Substitutions in a nanobody against a lysozyme inhibitor domain

The target is a C-type lysozyme inhibitor domain-containing protein from Comamonadaceae.

Target sequence: MKALAAAALALACTAGAVTTAHAALRQVQLVCDAVYMPARTSWNRVVDIGYDDKRVRSVSIDGVPVYTFAIAQTVIMTALDNERIQIDTASQTWTSDFRGQATGQGRCERATP

Starting nanobody, numbered sequentially along the chain: QVQLVESGGGLVQAGGSLRLSCAVSGRTFSDLNFGWFRQAPGKEREFVAGITRILGRTYVADSAKGRFTISRDNAKNSVYLQMDSLKPEDTALYYCAASSWLLLPPPLLGLFVDYWGQGTQVTVSS

The two are predicted to dock like this:
Amino acid sequence: MKALAAAALALACTAGAVTTAHAALRQVQLVCDAVYMPARTSWNRVVDIGYDDKRVRSVSIDGVPVYTFAIAQTVIMTALDNERIQIDTASQTWTSDFRGQATGQGRCERATP
Amino acid sequence: QVQLVESGGGLVQAGGSLRLSCAVSGRTFSDLNFGWFRQAPGKEREFVAGITRILGRTYVADSAKGRFTISRDNAKNSVYLQMDSLKPEDTALYYCAASSWLLLPPPLLGLFVDYWGQGTQVTVSS
């Protein structure tokens, strides 16, 4: 909960997706160009974030809802299947780890409406 | 027990086309990611193409991009590799591979393969 407001503020204020101050849930999509080592291959990761003025309400990765996630200030932390994932919404970065066998790192861009 | 059985290999002239098939049994087909790998004599097995279980997103290795297309048919429990504009360099034993991981990027499939097929030979003559 404590990181909720920071993540929501970073996305809502900087993303420019908010056209009016509503109580309604807002959405933002990040496209993260992750490069996986040691294979040195790229794969785009799509992150959908639902939020309001108080907190992040939903996170989906590549179209799959993530029901368990934590927020530490501006960082969304989660694990899905065999990948531990961190998305820093302030620095707009993706980092991830497939149990030490592959690591992903890349920059995220807000998807243009 | 899961079985992956490849077919469709053979001898073809350069510039020709082949379609490889991988028939899958012994596990729910829709729960699997699939890929095609190939191994030429004296070389390491290399990734060719992959298709995810979620949304069916595809990735084709640079050496085959624009020439090969991977697809899946849930009704037939089969994965296909359409190979067009074949070159002698494509000569190899082609393997079907599968993984049950939910969100596995296709280029990483080789690290987390649960099931391998026995392979089908593709020979491209000049």
């Amino acid at each position: 909960m404590k990181a909720l407001a920071a993540a929501a503020l970073a996305l809502a204020c900087t993303a420019g997706a908010v056209t009016t101050a509503h109580a309604a849930l807002r959405q933002v999509q990040l496209v993260c160009d992750a490069v996986y080592m040691p294979a040195r291959t790229s794969w785009n990761r799509v992150v959908d974030i639902g939020y309001d003025d108080k907190r992040v309400r939903s996170v989906s990765i590549d179209g799959v809802p993530v029901y368990t996630f934590a927020i530490a200030q501006t960082v969304i932390m989660t694990a899905l299947d065999n990948e531990r994932i961190q998305i820093d919404t302030a620095s707009q970065t993706w980092t991830s780890d497939f149990r030490g066998q592959a690591t992903g790192q890349g920059r995220c861009e807000r998807a243009t409406p | 027990q899961v079985q992956l059985v490849e077919s469709g290999g053979g001898l073809v002239q350069a510039g020709g086309s082949l379609r490889l098939s991988c028939a899958v049994s012994g596990r729910t087909f829709s729960d699997l990611n699939f890929g095609w790998f190939r191994q030429a004599p004296g070389k390491e097995r290399e990734f060719v193409a992959g298709i995810t279980r979620i949304l069916g997103r595809t990735y084709v290795a640079d050496s085959a991009k624009g020439r090969f297309t991977i697809s899946r048919d849930n009704a037939k429990n089969s994965v296909y590799l359409q190979m067009d504009s074949l070159k002698p360099e494509d000569t190899a034993l082609y393997y079907c591979a599968a993984s049950s991981w939910l969100l596995l990027p296709p280029p990483l499939l080789g690290l987390f393969v649960d099931y391998w097929g026995q392979g089908t030979q593709v020979t491209v003559s000049s």

Every structure and binding effect here is a computer prediction, not a measurement.

Q: The binder's Pro105, in CDR3, rests against the target's Tyr36, Trp43 and Phe98. Is the P105F variant predicted to lose affinity?

A: Yes, affinity is lost, and no reliable binding pose emerges. Proline's compact ring probably fits among these aromatics where phenylalanine cannot. The starting design remains the template, the best design so far.

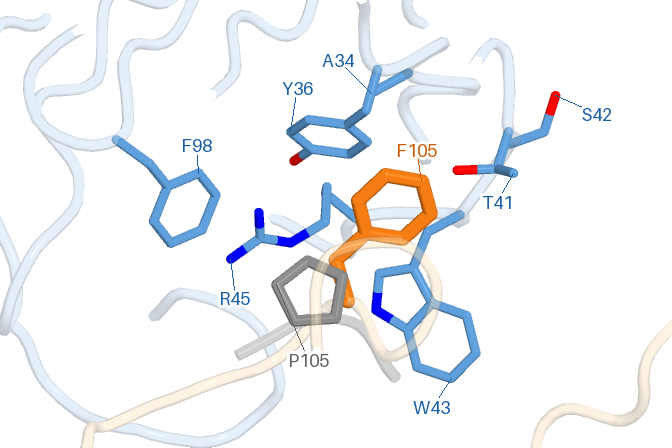
P105F overlaid on the earlier pose near target Tyr36, Trp43 and Phe98, with the old side chain gray, the new one orange and target residues blue. Each close-up shows one of several predicted models, with close polar atoms joined by dashes; only those that persist from model to model count as bonds in the text.

Q: The binder's Pro107 touches the target's Thr41. Does P107S compromise predicted recognition?

A: No, recognition improves. Serine keeps the contact and adds a hydrogen bond to Thr41, which plausibly explains the gain. The binder's Tyr59 also reaches Thr41, and its Leu111 meets the target's Gln101. This variant becomes the template.

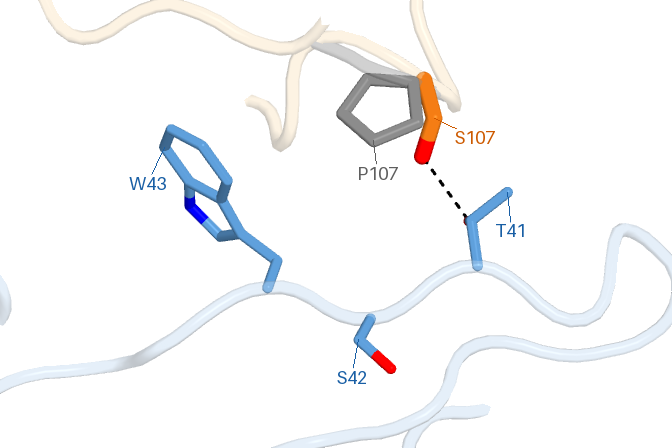
P107S beside target Thr41, Ser42 and Trp43.

Q: Return to the binder's Pro105, among the target's Tyr36, Trp43 and Phe98. If we swap in P105R, does the modelled hold change?

A: Yes, it weakens greatly, leaving no trustworthy pose. Like phenylalanine, arginine is larger than proline and releases its backbone constraint; either difference could matter.

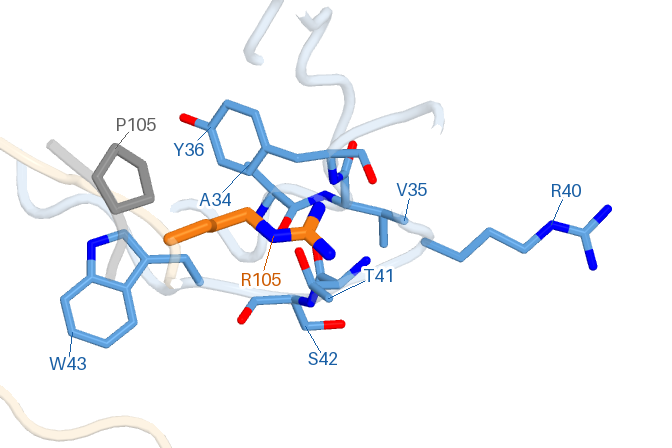
P105R overlaid on the earlier pose near target Tyr36, Thr41 and Trp43.

Q: The binder's Ser107 hydrogen-bonds to the target's Thr41. May I ask whether S107A reduces the predicted hold?

A: Yes, the hold is reduced. Alanine still touches Thr41 but cannot make the hydrogen bond, and the binder's Tyr59 loses its Thr41 contact. This suggests that serine's advantage comes from its hydroxyl, beyond simply being small.

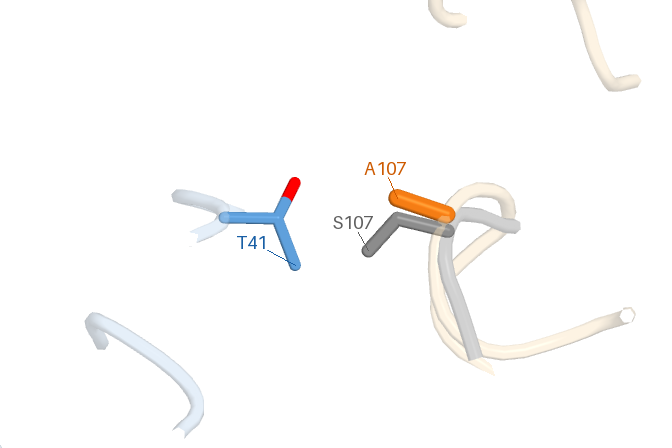
S107A beside target Thr41.

Q: The binder's Phe112 lies against the target's Phe98 and Gln101. What binding outcome is expected of F112L?

A: Binding is likely much impaired relative to the template, and the complex cannot be placed with confidence. Leucine is hydrophobic too, so the flat aromatic ring seems to matter here.

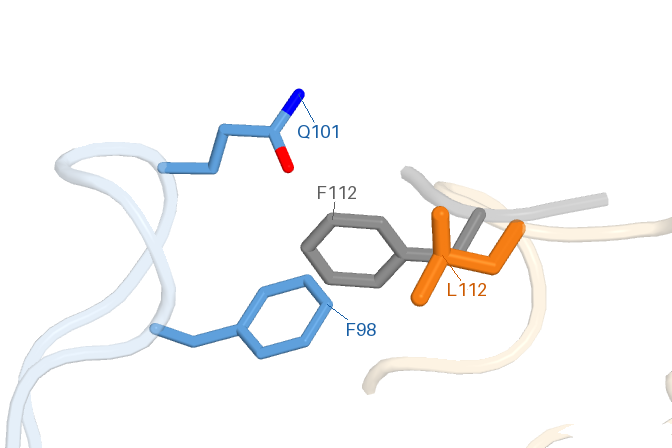
F112L beside target Phe98 and Gln101.

Q: In CDR2, the binder's Arg57 leans on the target's Trp43, hydrogen-bonds to the Asn44 backbone and forms a salt bridge with Asp62. Does R57Q raise predicted binding?

A: It doesn't; it lowers it sharply, with no dependable pose. Glutamine is shorter and neutral, so it cannot form the salt bridge, a likely cause.

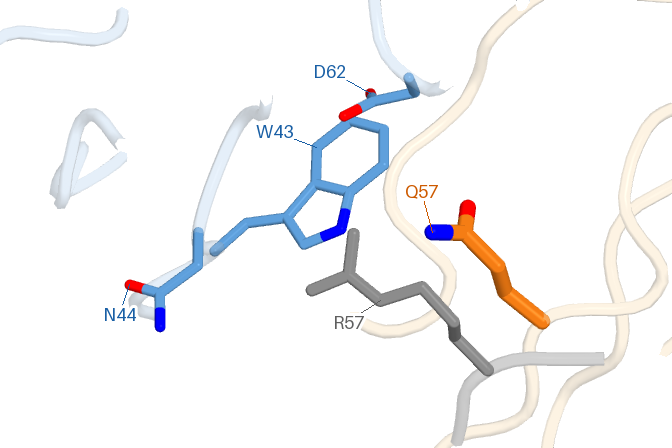
R57Q with target Trp43, Asn44 and Asp62.

Q: The binder's Pro106 sits against the target's Trp43. Is the P106K variant expected to lose affinity?

A: Yes, a great deal, and the model settles on no arrangement. Proline rings pack well on aromatic faces and stiffen loops, and flexible lysine probably gives up both benefits.

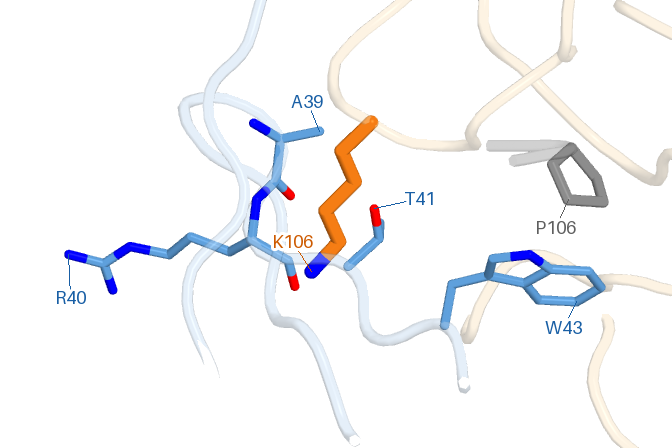
P106K overlaid on the earlier pose near target Thr41 and Trp43.

Q: The binder's Leu102 touches the target's Val64, while its backbone hydrogen-bonds to Asp81. Does L102M compromise modelled recognition?

A: Yes, recognition is compromised. Methionine keeps both interactions, so the contacts do not explain the drop.

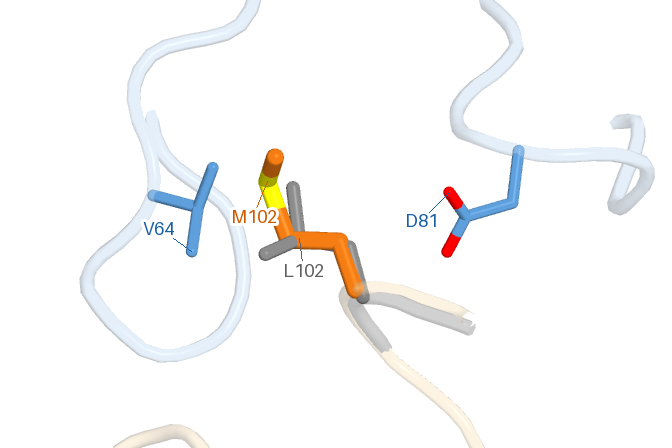
L102M with target Val64 and Asp81.

Q: The binder's Tyr59, in CDR2, lies across the target's Thr41 and Trp43. With Y59W swapped in, is the predicted hold any different?

A: Yes, it is far weaker, and the pose becomes uncertain. Tryptophan remains aromatic, but its broader double ring may not fit this space.

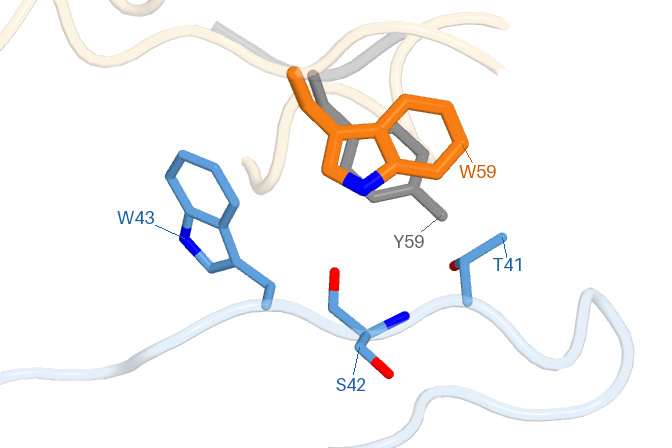
Y59W beside target Thr41, Ser42 and Trp43.

Q: The binder's Thr52, also in CDR2, touches the target's Trp43. Might I ask whether T52R reduces the computed hold?

A: Yes, severely, and no credible complex forms. A long arginine may crowd Trp43 or bring its charge too near the binder's own Arg57.

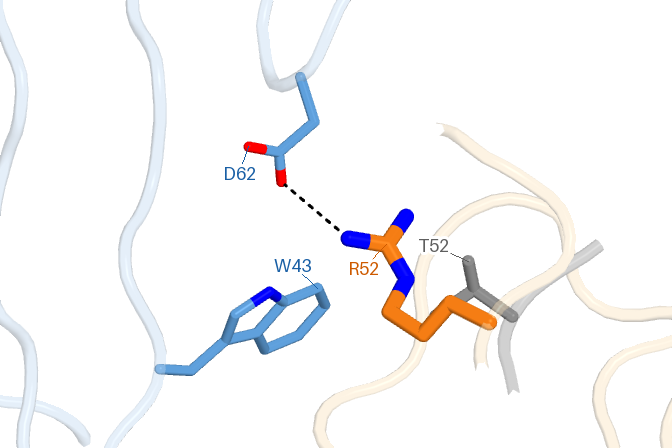
T52R with target Trp43 and Asp62.

Q: Consider again the binder's Tyr59, on the target's Thr41 and Trp43. How is Y59T expected to compare with the template?

A: Binding is likely much impaired, again without a reliable pose. Threonine retains a hydroxyl but is probably too short to cover the surface that tyrosine reaches.

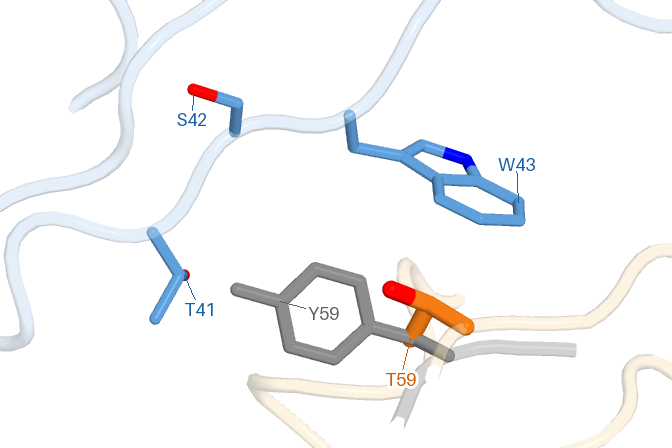
Y59T beside target Thr41, Ser42 and Trp43.

Q: The binder's Trp101, in CDR3, contacts the target's Asp81, Asn82 and Phe98. Does W101Y raise predicted binding?

A: It does, by a wide margin. Tyrosine stays against Asp81 and Phe98 and hydrogen-bonds to Asn82. The binder's Arg57 gains a further hydrogen bond to the target's Asn44, and the binder's Leu103 gains a backbone one to the target's Arg45. A slimmer ring with a polar tip seems to let the loop seat better. This variant is now the template.

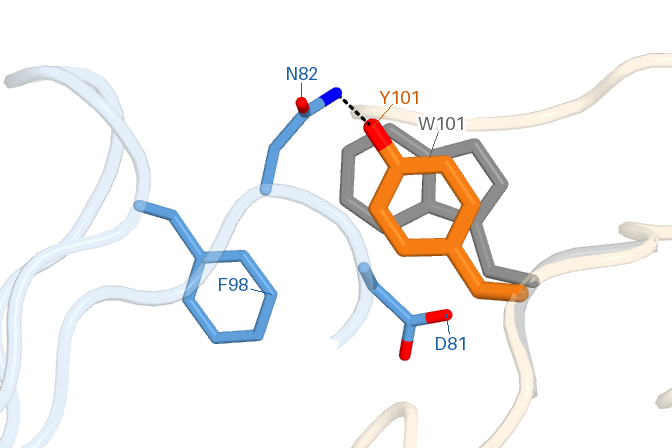
W101Y with target Asp81, Asn82 and Phe98.

Q: The binder's Leu108 nestles against the target's Tyr36, Phe98 and Ala102. Is the L108I variant predicted to lose affinity?

A: Yes, heavily. The binder shifts on the target, and isoleucine finds no lasting contact. The newly gained bonds to the target's Asn44 and Arg45 disappear, as does the binder's Tyr101 contact with Asp81. Isoleucine branches closer to the backbone than leucine, so shape is the likely problem.

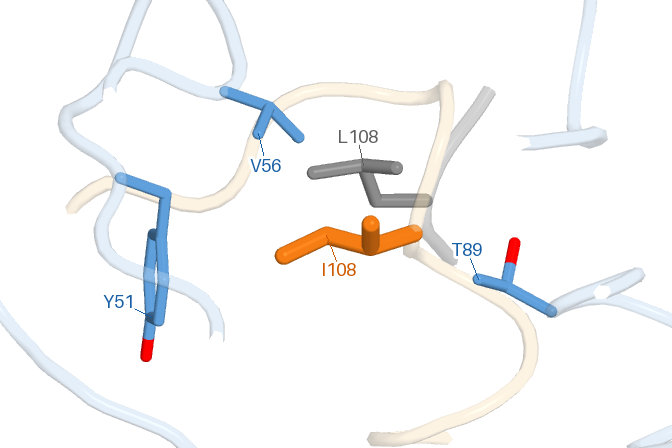
L108I, with the old binder overlaid on the new pose, near target Tyr51, Val56 and Thr89.

Q: The binder's Leu104 rests on the target's Phe98. Does L104T compromise predicted recognition?

A: Yes, badly, and the binder's placement becomes doubtful. Shorter, more polar threonine presumably covers that hydrophobic ring poorly.

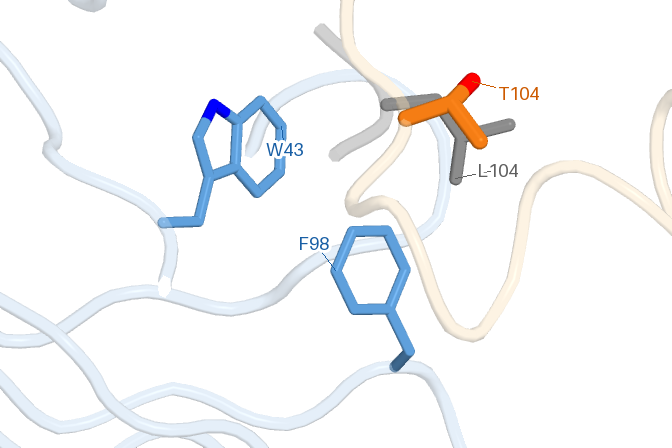
L104T with target Trp43 and Phe98.

Q: The binder's Tyr101 touches the target's Asp81 and Phe98 and hydrogen-bonds to Asn82. If we swap in Y101R, does the modelled hold change?

A: Yes, it loosens. Arginine touches Asp81 without forming a salt bridge and loses Phe98 and Asn82. The binder's Leu102 now packs against Asp81, but the added bonds to the target's Asn44 and Arg45 vanish. The site appears to prefer a ring with a hydroxyl over a positive charge.

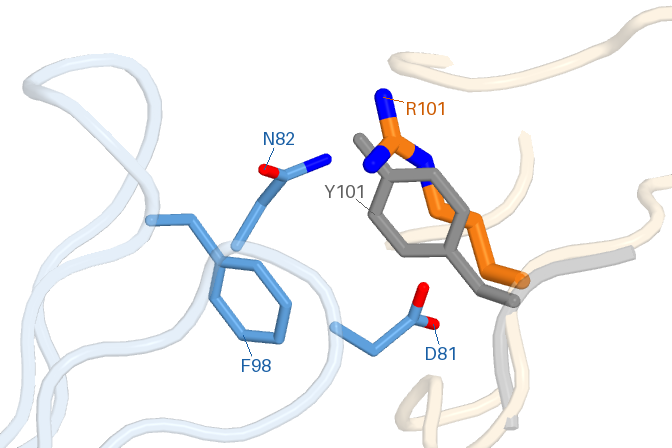
Y101R with target Asp81, Asn82 and Phe98.

Q: The binder's Leu103 packs against the target's Ile61, Val64 and Leu80, and its backbone hydrogen-bonds to Arg45 and Asp81. If you don't mind my asking, does L103A reduce the predicted hold?

A: No, the hold becomes firmer. Alanine keeps the backbone bonds and touches the target's Asp62, but gives up the hydrophobic contacts. The binder's Ile54 also leaves Val64, and its Arg57 loses the extra bond to Asn44. These losses do not explain a gain; perhaps a smaller side chain lets the backbone sit more comfortably. This variant becomes the template.

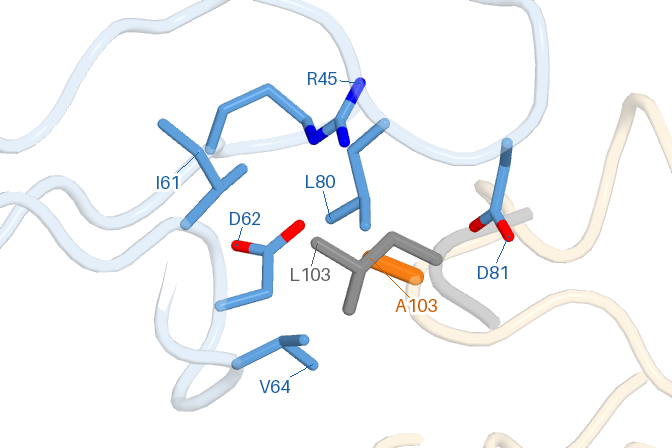
L103A among target Arg45, Ile61, Asp62, Val64, Leu80 and Asp81.

Q: The binder's Tyr59 still spans the target's Thr41 and Trp43. What is the expected binding outcome of Y59I?

A: Binding is likely impaired relative to the template. Isoleucine keeps Trp43 but misses Thr41, and the binder's Leu111 loses the target's Gln101. As with threonine, a short, branched side chain may lack the reach.

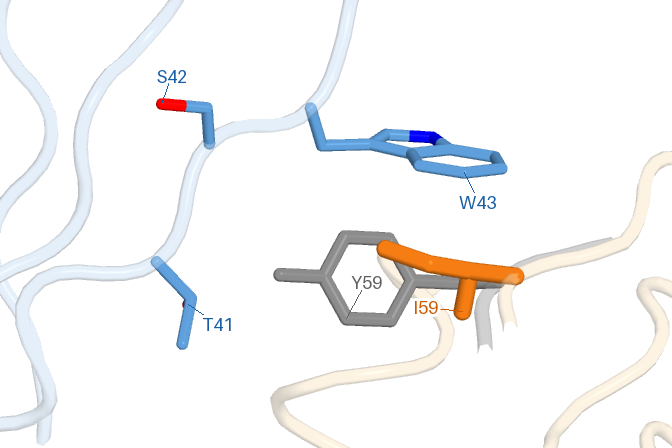
Y59I beside target Thr41, Ser42 and Trp43.

Q: The binder's Phe112 remains against the target's Phe98 and Gln101. Does F112E raise predicted binding?

A: It doesn't; it lowers it greatly. Glutamate touches Phe98 and forms a salt bridge with the target's Arg99. The binder's Leu104 gains a backbone bond to Asp81, and its Leu111 meets Phe98. However, the binder's Tyr101 and Pro105 both lose Phe98, and Tyr101 loses its Asn82 bond. Together with F112L, this suggests that the ring organizes nearby packing, which a salt bridge cannot replace.

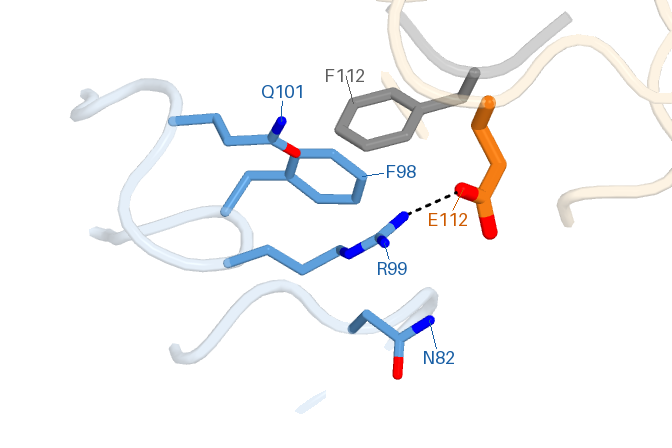
F112E with target Asn82, Phe98, Arg99 and Gln101.

Q: Take the binder's Tyr59, against the target's Thr41 and Trp43. Is the Y59K variant predicted to lose affinity?

A: No, affinity is about the same. Lysine lies along Trp43 and hydrogen-bonds to the backbone of the target's Ser42, while the binder's Ile54 regains Val64. A long, slender side chain with a polar tip can apparently stand in for tyrosine. With no clear gain, the template keeps Tyr59.

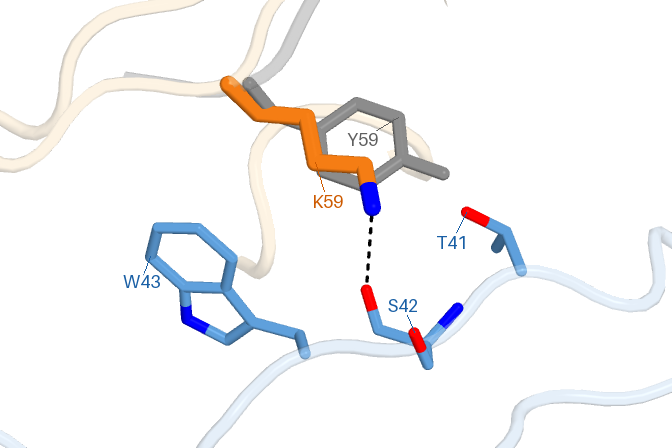
Y59K beside target Thr41, Ser42 and Trp43.

The best design carries W101Y, L103A and P107S. It is predicted to bind far better than the starting nanobody, and its interface is modelled with confidence.

Final sequence: QVQLVESGGGLVQAGGSLRLSCAVSGRTFSDLNFGWFRQAPGKEREFVAGITRILGRTYVADSAKGRFTISRDNAKNSVYLQMDSLKPEDTALYYCAASSYLALPPSLLGLFVDYWGQGTQVTVSS

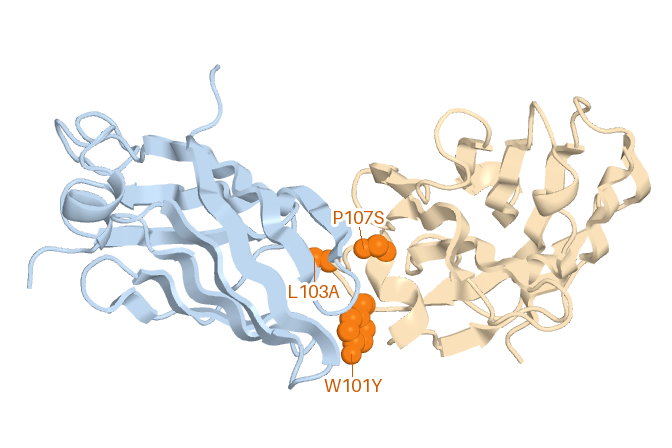
The final complex, with the target pale blue, the binder pale orange and the side chains that differ from the start as orange spheres.

The predictions favor a binder that fits closely around the target's aromatic Tyr36, Trp43 and Phe98. CDR3 supplies most of this fit through Leu104, Pro105, Pro106, Leu108 and Phe112: leucines at 104 and 108, compact prolines between them and an aromatic ring at 112. From CDR2, small Thr52 and charged Arg57 meet Trp43, and Arg57 also pairs with the target's Asp62. Binder position 59 appears to need reach and a polar tip without excess width, as tyrosine or lysine provides.

Around this core, the predictions favor well-placed hydrogen bonds, from the binder's Tyr101 to the target's Asn82 and from its Ser107 to the target's Thr41. The backbone of the binder's Leu102 and Ala103 bonds to the target's Asp81, with Ala103 also bonding to Arg45. Leucine is preferred to methionine at 102, and alanine to leucine at 103.

The predictions disfavor larger side chains at binder positions 52, 105 and 106, removing the charge at 57, and trading the rings at 101 or 112 for charged groups. Even substitutions that look conservative, such as L108I, F112L and Y59W, carry large predicted costs, so this surface seems to demand the right shape as well as the right chemistry.